The target is dephosphorylated heptaprenylglyceryl phosphate O-acetyltransferase, with this sequence: MARRTDRYHVGTTNPLWHMYRTVSFFKVMWCFSIITIGRFSPSLRFKNAMYRTCLRMKIGDRTALALMVMPDTMFPERISIGSNTIIGFNTTILCHEYLTTEYRIGNVTIGSDVLIGANVTILPGVTIGDGAVIGAGSVVHRDILPNERVSSQPLRRHEM

The starting design is an 82-residue minibinder: SDDDDLSPDEKEMAAGLAILLSFLDITGNEDMTFNVAKEFSKEMSPKSAIREAKRFLKKAKNPNIRSVVRDFLREEYGVEAN

Predicted starting complex, target first:
């Protein structure tokens, strides 16, 4: 199923050269500064309070953002996370995709009691249902059902 | 003293509030200032929150931001401050 994104075609120059037509320079610098402070902070309470107020992220009670978690730098307000969810180390949550001929903007909704492993990439326009488990290193490019357990690729044993 | 018995997490909350209020004193965003104060007060003891707000008021230069923080202290804690 296709992800829920708003799509905008551009001319012959890729949209990164015109990114400040779609989002304020001040907003991007503010968001980037706040995220830089937050991703190095070991304090779960500080990160949640700061992200809720300064980035307008919706973050439920007792949700834990590990070190190096990277919320979207352009549209962090499009991220909603339920309660008691764990976002693993170095996971990236994207609400924008800038491609060579178009850019896309979408929401990301993560439910409650979700376990997201380390180094996961979450693409714009997906919903992750309550209680889901996402294996480390996965790329989330579709909706994940409640209590669904997924990973991108299993280990393979190789004979010498 | 009781005021010095903060956990490492509580100390980071207090330091974070002080830093964010200093940025907001410069940028002048009144609504964000109130929201930061209110959200952080939920995660801090009243004593710690009042102390940090009063420390900020001693140094703050933007009269609009000072007013927001004074109003917050009155509304949330019933505290009068300069």
């Amino acid at each position: 199923m296709a992800r829920r994104t708003d799509r905008y075609h551009v001319g012959t120059t890729n949209p990164l050269w015109h990114m400040y037509r779609t989002v304020s320079f001040f907003k991007v610098m503010w968001c980037f500064s706040i995220i830089t402070i937050g991703r190095f902070s070991p304090s779960l309470r500080f990160k949640n309070a700061m992200y809720r107020t300064c980035l307008r992220m919706k973050i439920g009670d007792r949700t834990a953002l590990a070190l190096m978690v990277m919320p979207d730098t352009m549209f962090p307000e499009r991220i909603s996370i339920g309660s008691n969810t764990i976002i693993g180390f170095n996971t990236t949550i994207l609400c924008h995709e800038y491609l060579t001929t178009e850019y896309r903007i979408g929401n990301v909704t993560i439910g409650s009691d979700v376990l997201i492993g380390a180094n996961v990439t979450i693409l714009p326009g997906v919903t992750i249902g309550d209680g889901a488990v996402i294996g480390a290193g996965s790329v989330v490019h579709r909706d994940i059902l409640p209590n669904e357990r997924v990973s991108s690729q299993p280990l393979r044993r190789h004979e010498m | 003293s009781d005021d010095d018995d903060l956990s490492p997490d509580e100390k980071e909350m207090a330091a974070g509030l002080a830093i964010l209020l200093s940025f907001l004193d410069i940028t002048g965003n009144e609504d964000m200032t109130f929201n930061v104060a209110k959200e952080f007060s939920k995660e801090m003891s009243p004593k710690s929150a009042i102390r940090e707000a009063k420390r900020f008021l001693k140094k703050a230069k933007n009269p609009n931001i000072r007013s927001v923080v004074r109003d917050f202290l009155r509304e949330e804690y019933g505290v009068e401050a300069n």

The site is largely helical, with a hydrophobic surface formed by target W30, I34, I37, F46, A49, M50 and C54, alongside polar S43 and T53 and positively charged R45, R52 and R56. The binder meets it with helices 1 and 2. All structures and binding outcomes here are computed rather than measured, so they may be mistaken. Each design is made from and compared with the working design, the best so far, and its replacements are kept only if the prediction improves.

With M13E+F40V, predicted binding is much weaker than for the starting design. Binder M13 originally rests against target R45 and F46, and binder F40 against target F46, A49 and M50. The variant has no reliable placement on the target, plausibly because it brings a charge to a hydrophobic patch while removing a large ring.

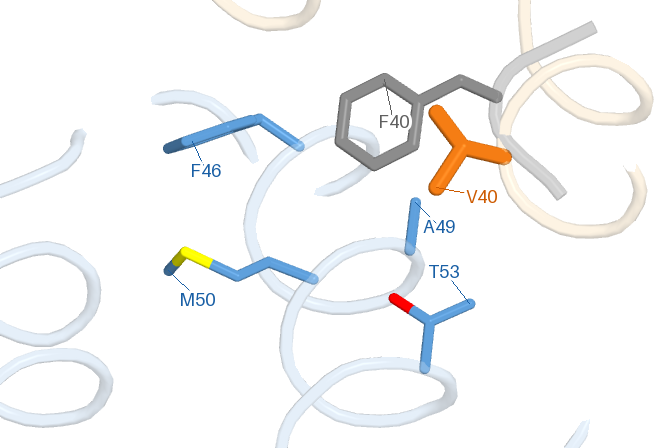
F40V is overlaid on the earlier pose, with the old side chain gray, the new one orange, and target F46, A49, M50 and T53 blue. Dashes in these pictures mark polar contacts in a single prediction; a bond that most other predictions lack is treated as absent in the text.

M13Q+L20G is predicted to be severely damaging. In the working design, these helix 1 residues cover target R45 and F46 (from M13) and M50 and C54 (from L20). No convincing bound arrangement emerges after the change. Glutamine is more polar than methionine, and glycine both removes a side chain and favors helices poorly, so either could contribute.

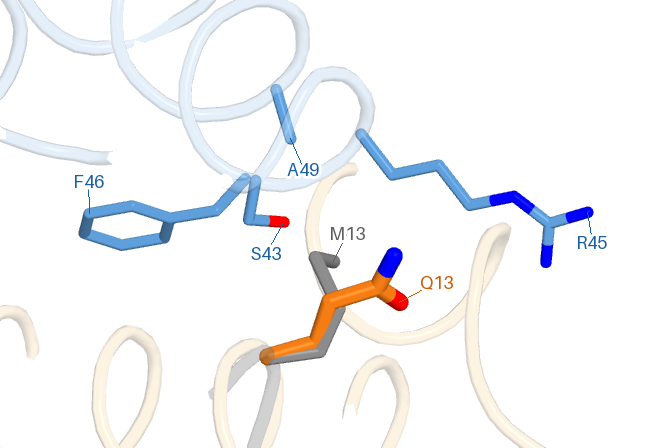
M13Q is superimposed on the earlier pose beside target S43, R45, F46 and A49.

With T27L+N35D, the modelled interface improves. Binder T27 has no steady partner, whereas L27 reaches from helix 1 to the ring of target W30. On helix 2, N35 only grazes target T53, but D35 forms a salt bridge with target R56. Both the nonpolar contact and the charge pairing may help, and both replacements enter the working design.

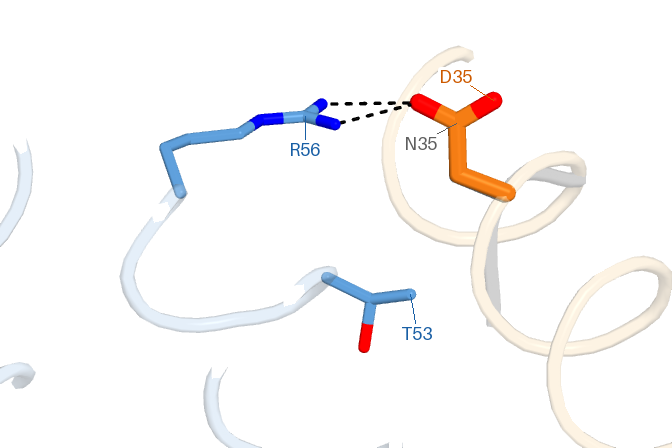
N35D is shown with target T53 and R56.

F23M+S67A is predicted to stabilize the complex. Binder F23 only brushes target I37, while M23 lies against both I37 and W30, and neighboring binder L24 also gains contact with that tryptophan. Flexible methionine may follow this surface better than a rigid ring. Binder position 67, on helix 4, has no steady target contact before or after, though alanine could support the helix. Both replacements are carried forward.

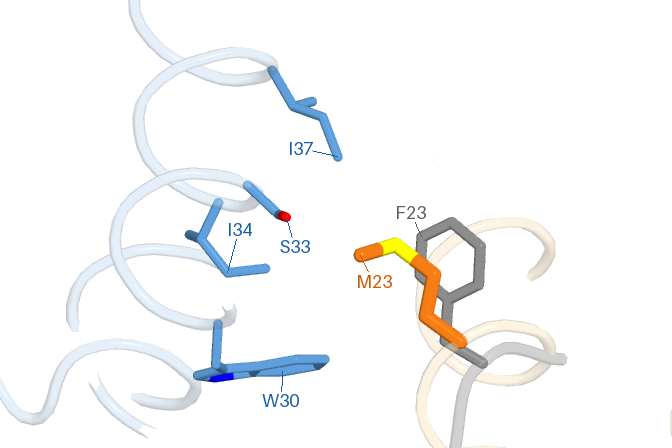
F23M appears beside target W30, S33, I34 and I37.

On making M23L+M32N, the modelled interface deteriorates sharply. Both binder methionines touch target W30, with M23 also reaching target I37 and M32, on helix 2, reaching target C54. The variant cannot be placed with confidence. Short, polar asparagine seems the poorer match for this surface, but branched leucine may also fit badly.

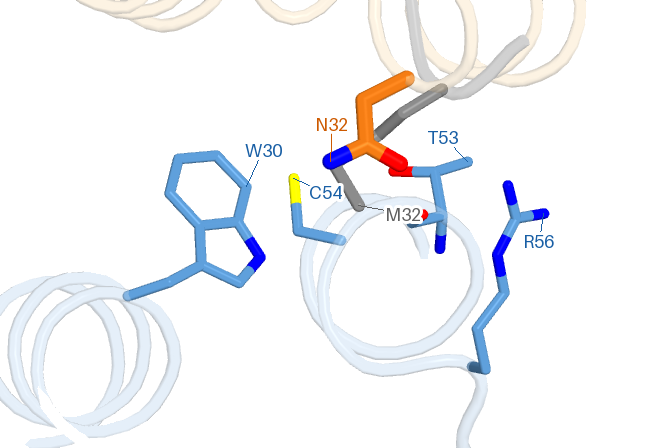
M32N is shown with target W30, T53, C54 and R56.

For E12Q+M32K, predicted binding is weaker. Binder Q12 lies against target S43 just as E12 does. Binder K32 retains methionine's contact with target W30 but loses C54. Lysine's hydrocarbon stem can apparently do part of the job, while its charged tip probably suits the patch less well.

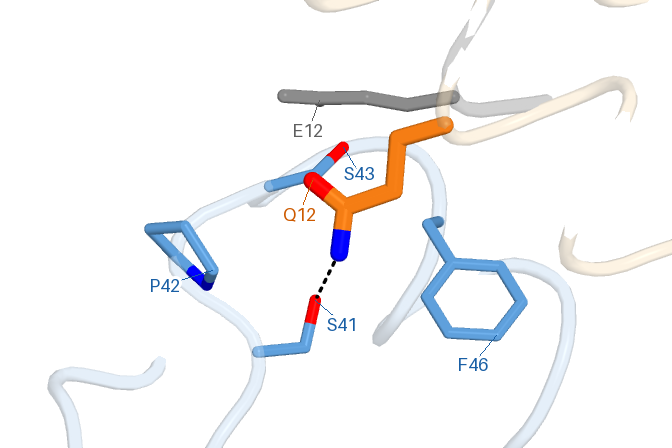
E12Q appears with target S41, P42, S43 and F46.

G16W+L24F+F40W is predicted to destabilize the complex greatly. Beforehand, binder G16 sits just within reach of target F46, binder L24 touches target W30, and binder F40 covers target F46, A49 and M50. All three replacements add bulk, so crowding is a reasonable explanation for the lack of a dependable bound structure.

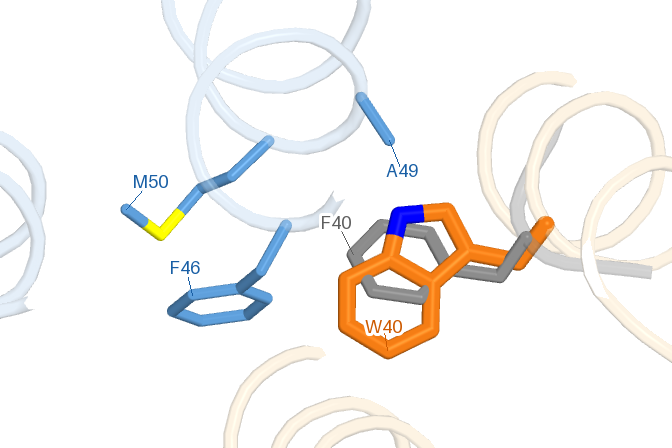
F40W is overlaid on the earlier pose near target F46, A49 and M50.

L27F+E43D is predicted to be tolerated, with little net change. Binder F27 meets target W30 as leucine does, and the shorter D43 on helix 2 preserves both packing and a salt bridge with target R45. Binder E12 loses its contact with target S43. The replaced positions keep their chemical character, but with no clear gain the working design retains L27 and E43.

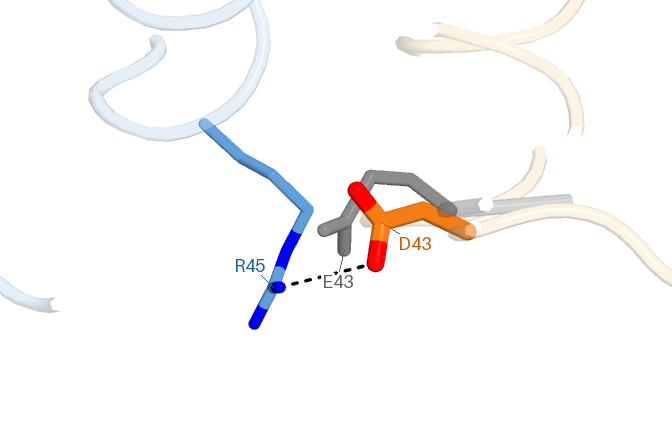
E43D is shown beside target R45.

With M32V+E39Q, predicted binding is far weaker. Binder V32 still touches target C54 but no longer reaches W30. Binder Q39 remains against target A49 and T53 but lacks glutamate's salt bridge to R52. These losses seem to outweigh a new contact from binder E12 to target P42 and a backbone hydrogen bond between binder E43 and target R45.

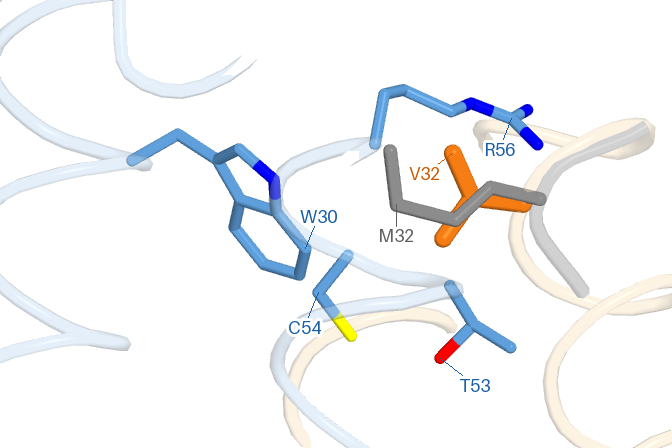
M32V appears with target W30, T53, C54 and R56.

The design E12Y+E39F is predicted to be highly damaging. Binder E12 normally adjoins target S43, while binder E39 lies across target A49 and T53 and pairs with R52. The variant finds no well-defined position. Its aromatic rings cannot supply the salt bridge and may be awkward to accommodate at these polar spots.

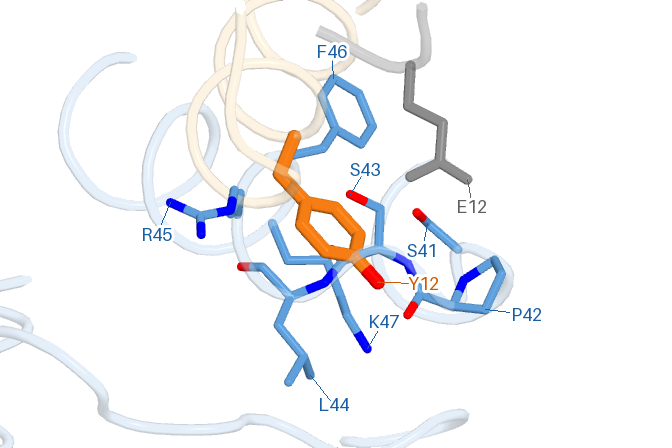
E12Y is superimposed on the earlier pose alongside target residues S41 through K47.

With M13W+V36L, the modelled interface deteriorates. Binder W13 keeps target R45 and F46 and adds A49, and binder L36 settles against target T53, which valine only skims. Elsewhere, however, binder D9 loses its salt bridge to target R45, and binder E12 and L20 lose target S43 and C54, respectively. The larger side chains may gain local contact by displacing their neighbors.

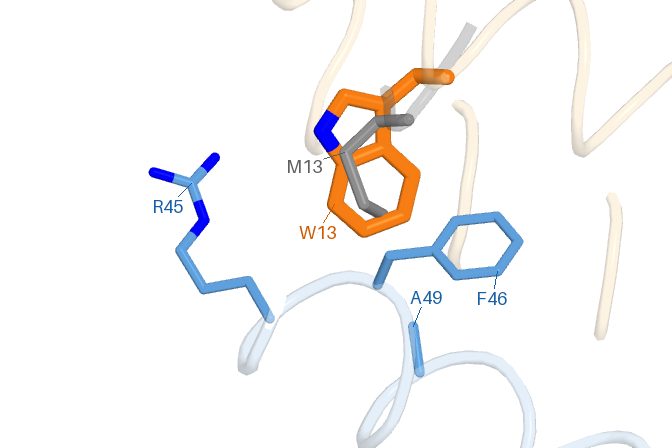
M13W is shown with target R45, F46 and A49.

D9A+I19L+D31K is predicted to be advantageous. On helix 1, L19 meets target I37, where I19 has no steady contact. The other changes look unfavorable: binder A9 gives up the salt bridge to target R45 and hardly touches it, binder K31 puts a positive charge near target R56, which D31 only grazes, and binder D35 loses contact with target T53. The new hydrophobic contact may compensate, but the contacts do not fully explain the result. All three replacements join the working design.

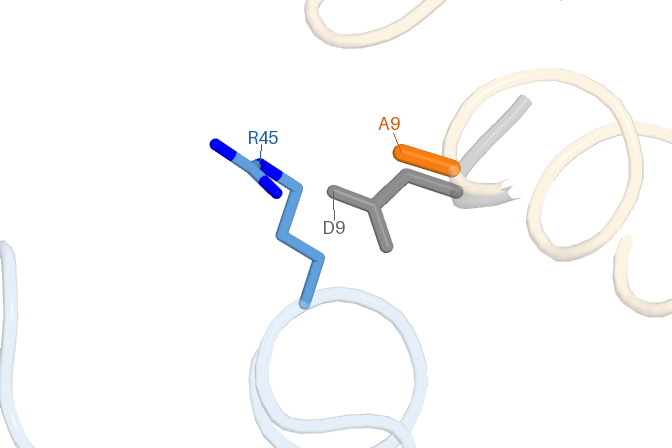
D9A appears beside target R45.

For M13I+M32W+D35L, predicted binding is very much weaker. The working design's methionines cover target R45 and F46 (from M13) and W30 and C54 (from M32), and its D35 pairs with target R56. No trustworthy complex results, perhaps because branched and bulky side chains replace flexible ones while a salt bridge disappears.

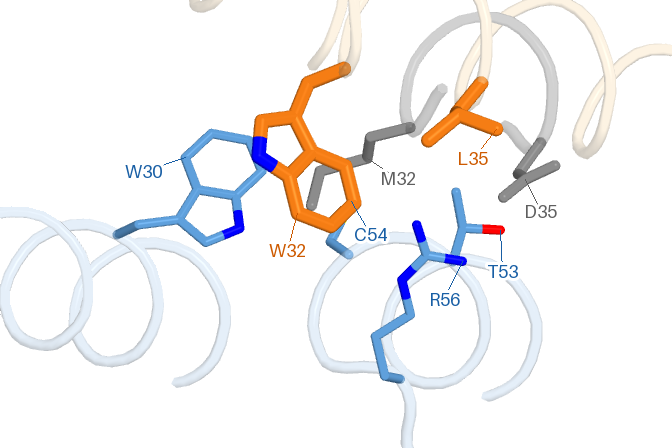
M32W+D35L is shown with target W30, T53, C54 and R56.

M32G+F40Y is predicted to destabilize the complex severely. Glycine removes the binder side chain spanning target W30 and C54, and tyrosine adds a hydroxyl where binder F40 meets nonpolar target F46, A49 and M50. A cavity and a buried polar group are plausible penalties, although the variant's placement is too uncertain to show either.

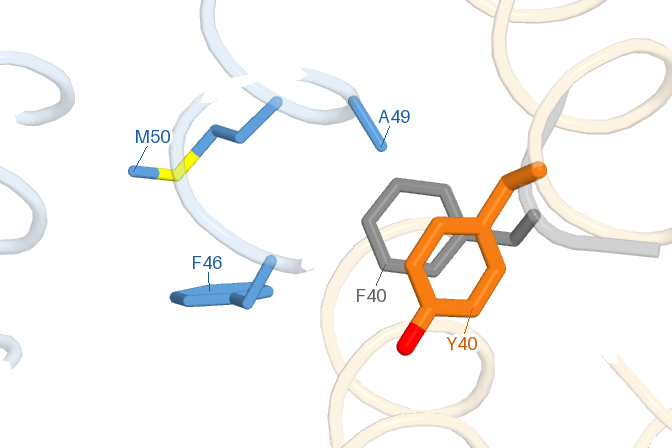
F40Y is overlaid on the earlier pose near target F46, A49 and M50.

With E12K+L27F, predicted binding is weaker. Binder E12 lies against target S43 and hydrogen bonds to it, whereas K12 scarcely reaches it. Binder F27 maintains contact with target W30, but binder V36 loses target T53. Since L27F is tolerated in an earlier design, E12K is the likelier cause, though the differing backgrounds leave doubt.

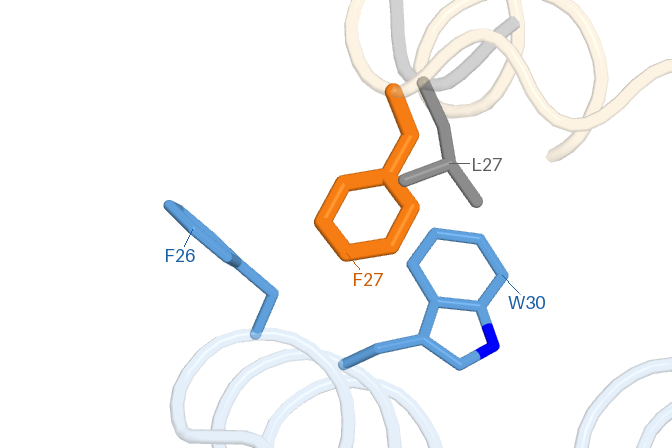
L27F appears with target F26 and W30.

The best design overall carries D9A+I19L+F23M+T27L+D31K+N35D+S67A. Its interface is modelled with confidence, and its predicted binding is much stronger than that of the starting design. Its sequence is: SDDDDLSPAEKEMAAGLALLLSMLDILGNEKMTFDVAKEFSKEMSPKSAIREAKRFLKKAKNPNIRAVVRDFLREEYGVEAN

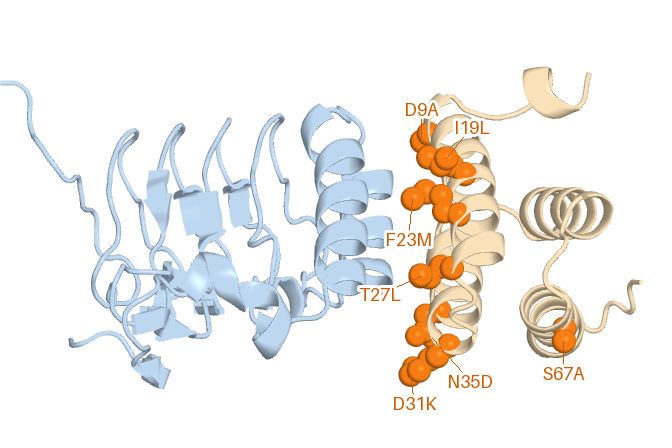
The whole final complex is shown with the target pale blue, the binder pale orange, and side chains that differ from the start as orange spheres.

For this target, the predictions favor a broad hydrophobic face bordered by acidic residues. On binder helix 1, medium-sized nonpolar side chains do most of the packing: M13 against target R45 and F46, L20 against target M50 and C54, and L19, M23, L24 and L27 over the patch formed by target W30 and I37. On helix 2, the favored residues are flexible M32 spanning target W30 and C54, compact V36 at target T53, and aromatic F40 against target F46, A49 and M50. Binder D35, E39 and E43 pair with target R56, R52 and R45, respectively, with aspartate also tolerated at binder position 43, while binder E12 hydrogen bonds to target S43.

The predictions disfavor designs that make binder M13, M32 or F40 more polar, smaller or bulkier, or that remove the acids at binder positions 12, 35 and 39. Charge pairing is not required everywhere, as binder A9 and K31 show. Because every design combines replacements, these preferences describe the interface as a whole more securely than any single position.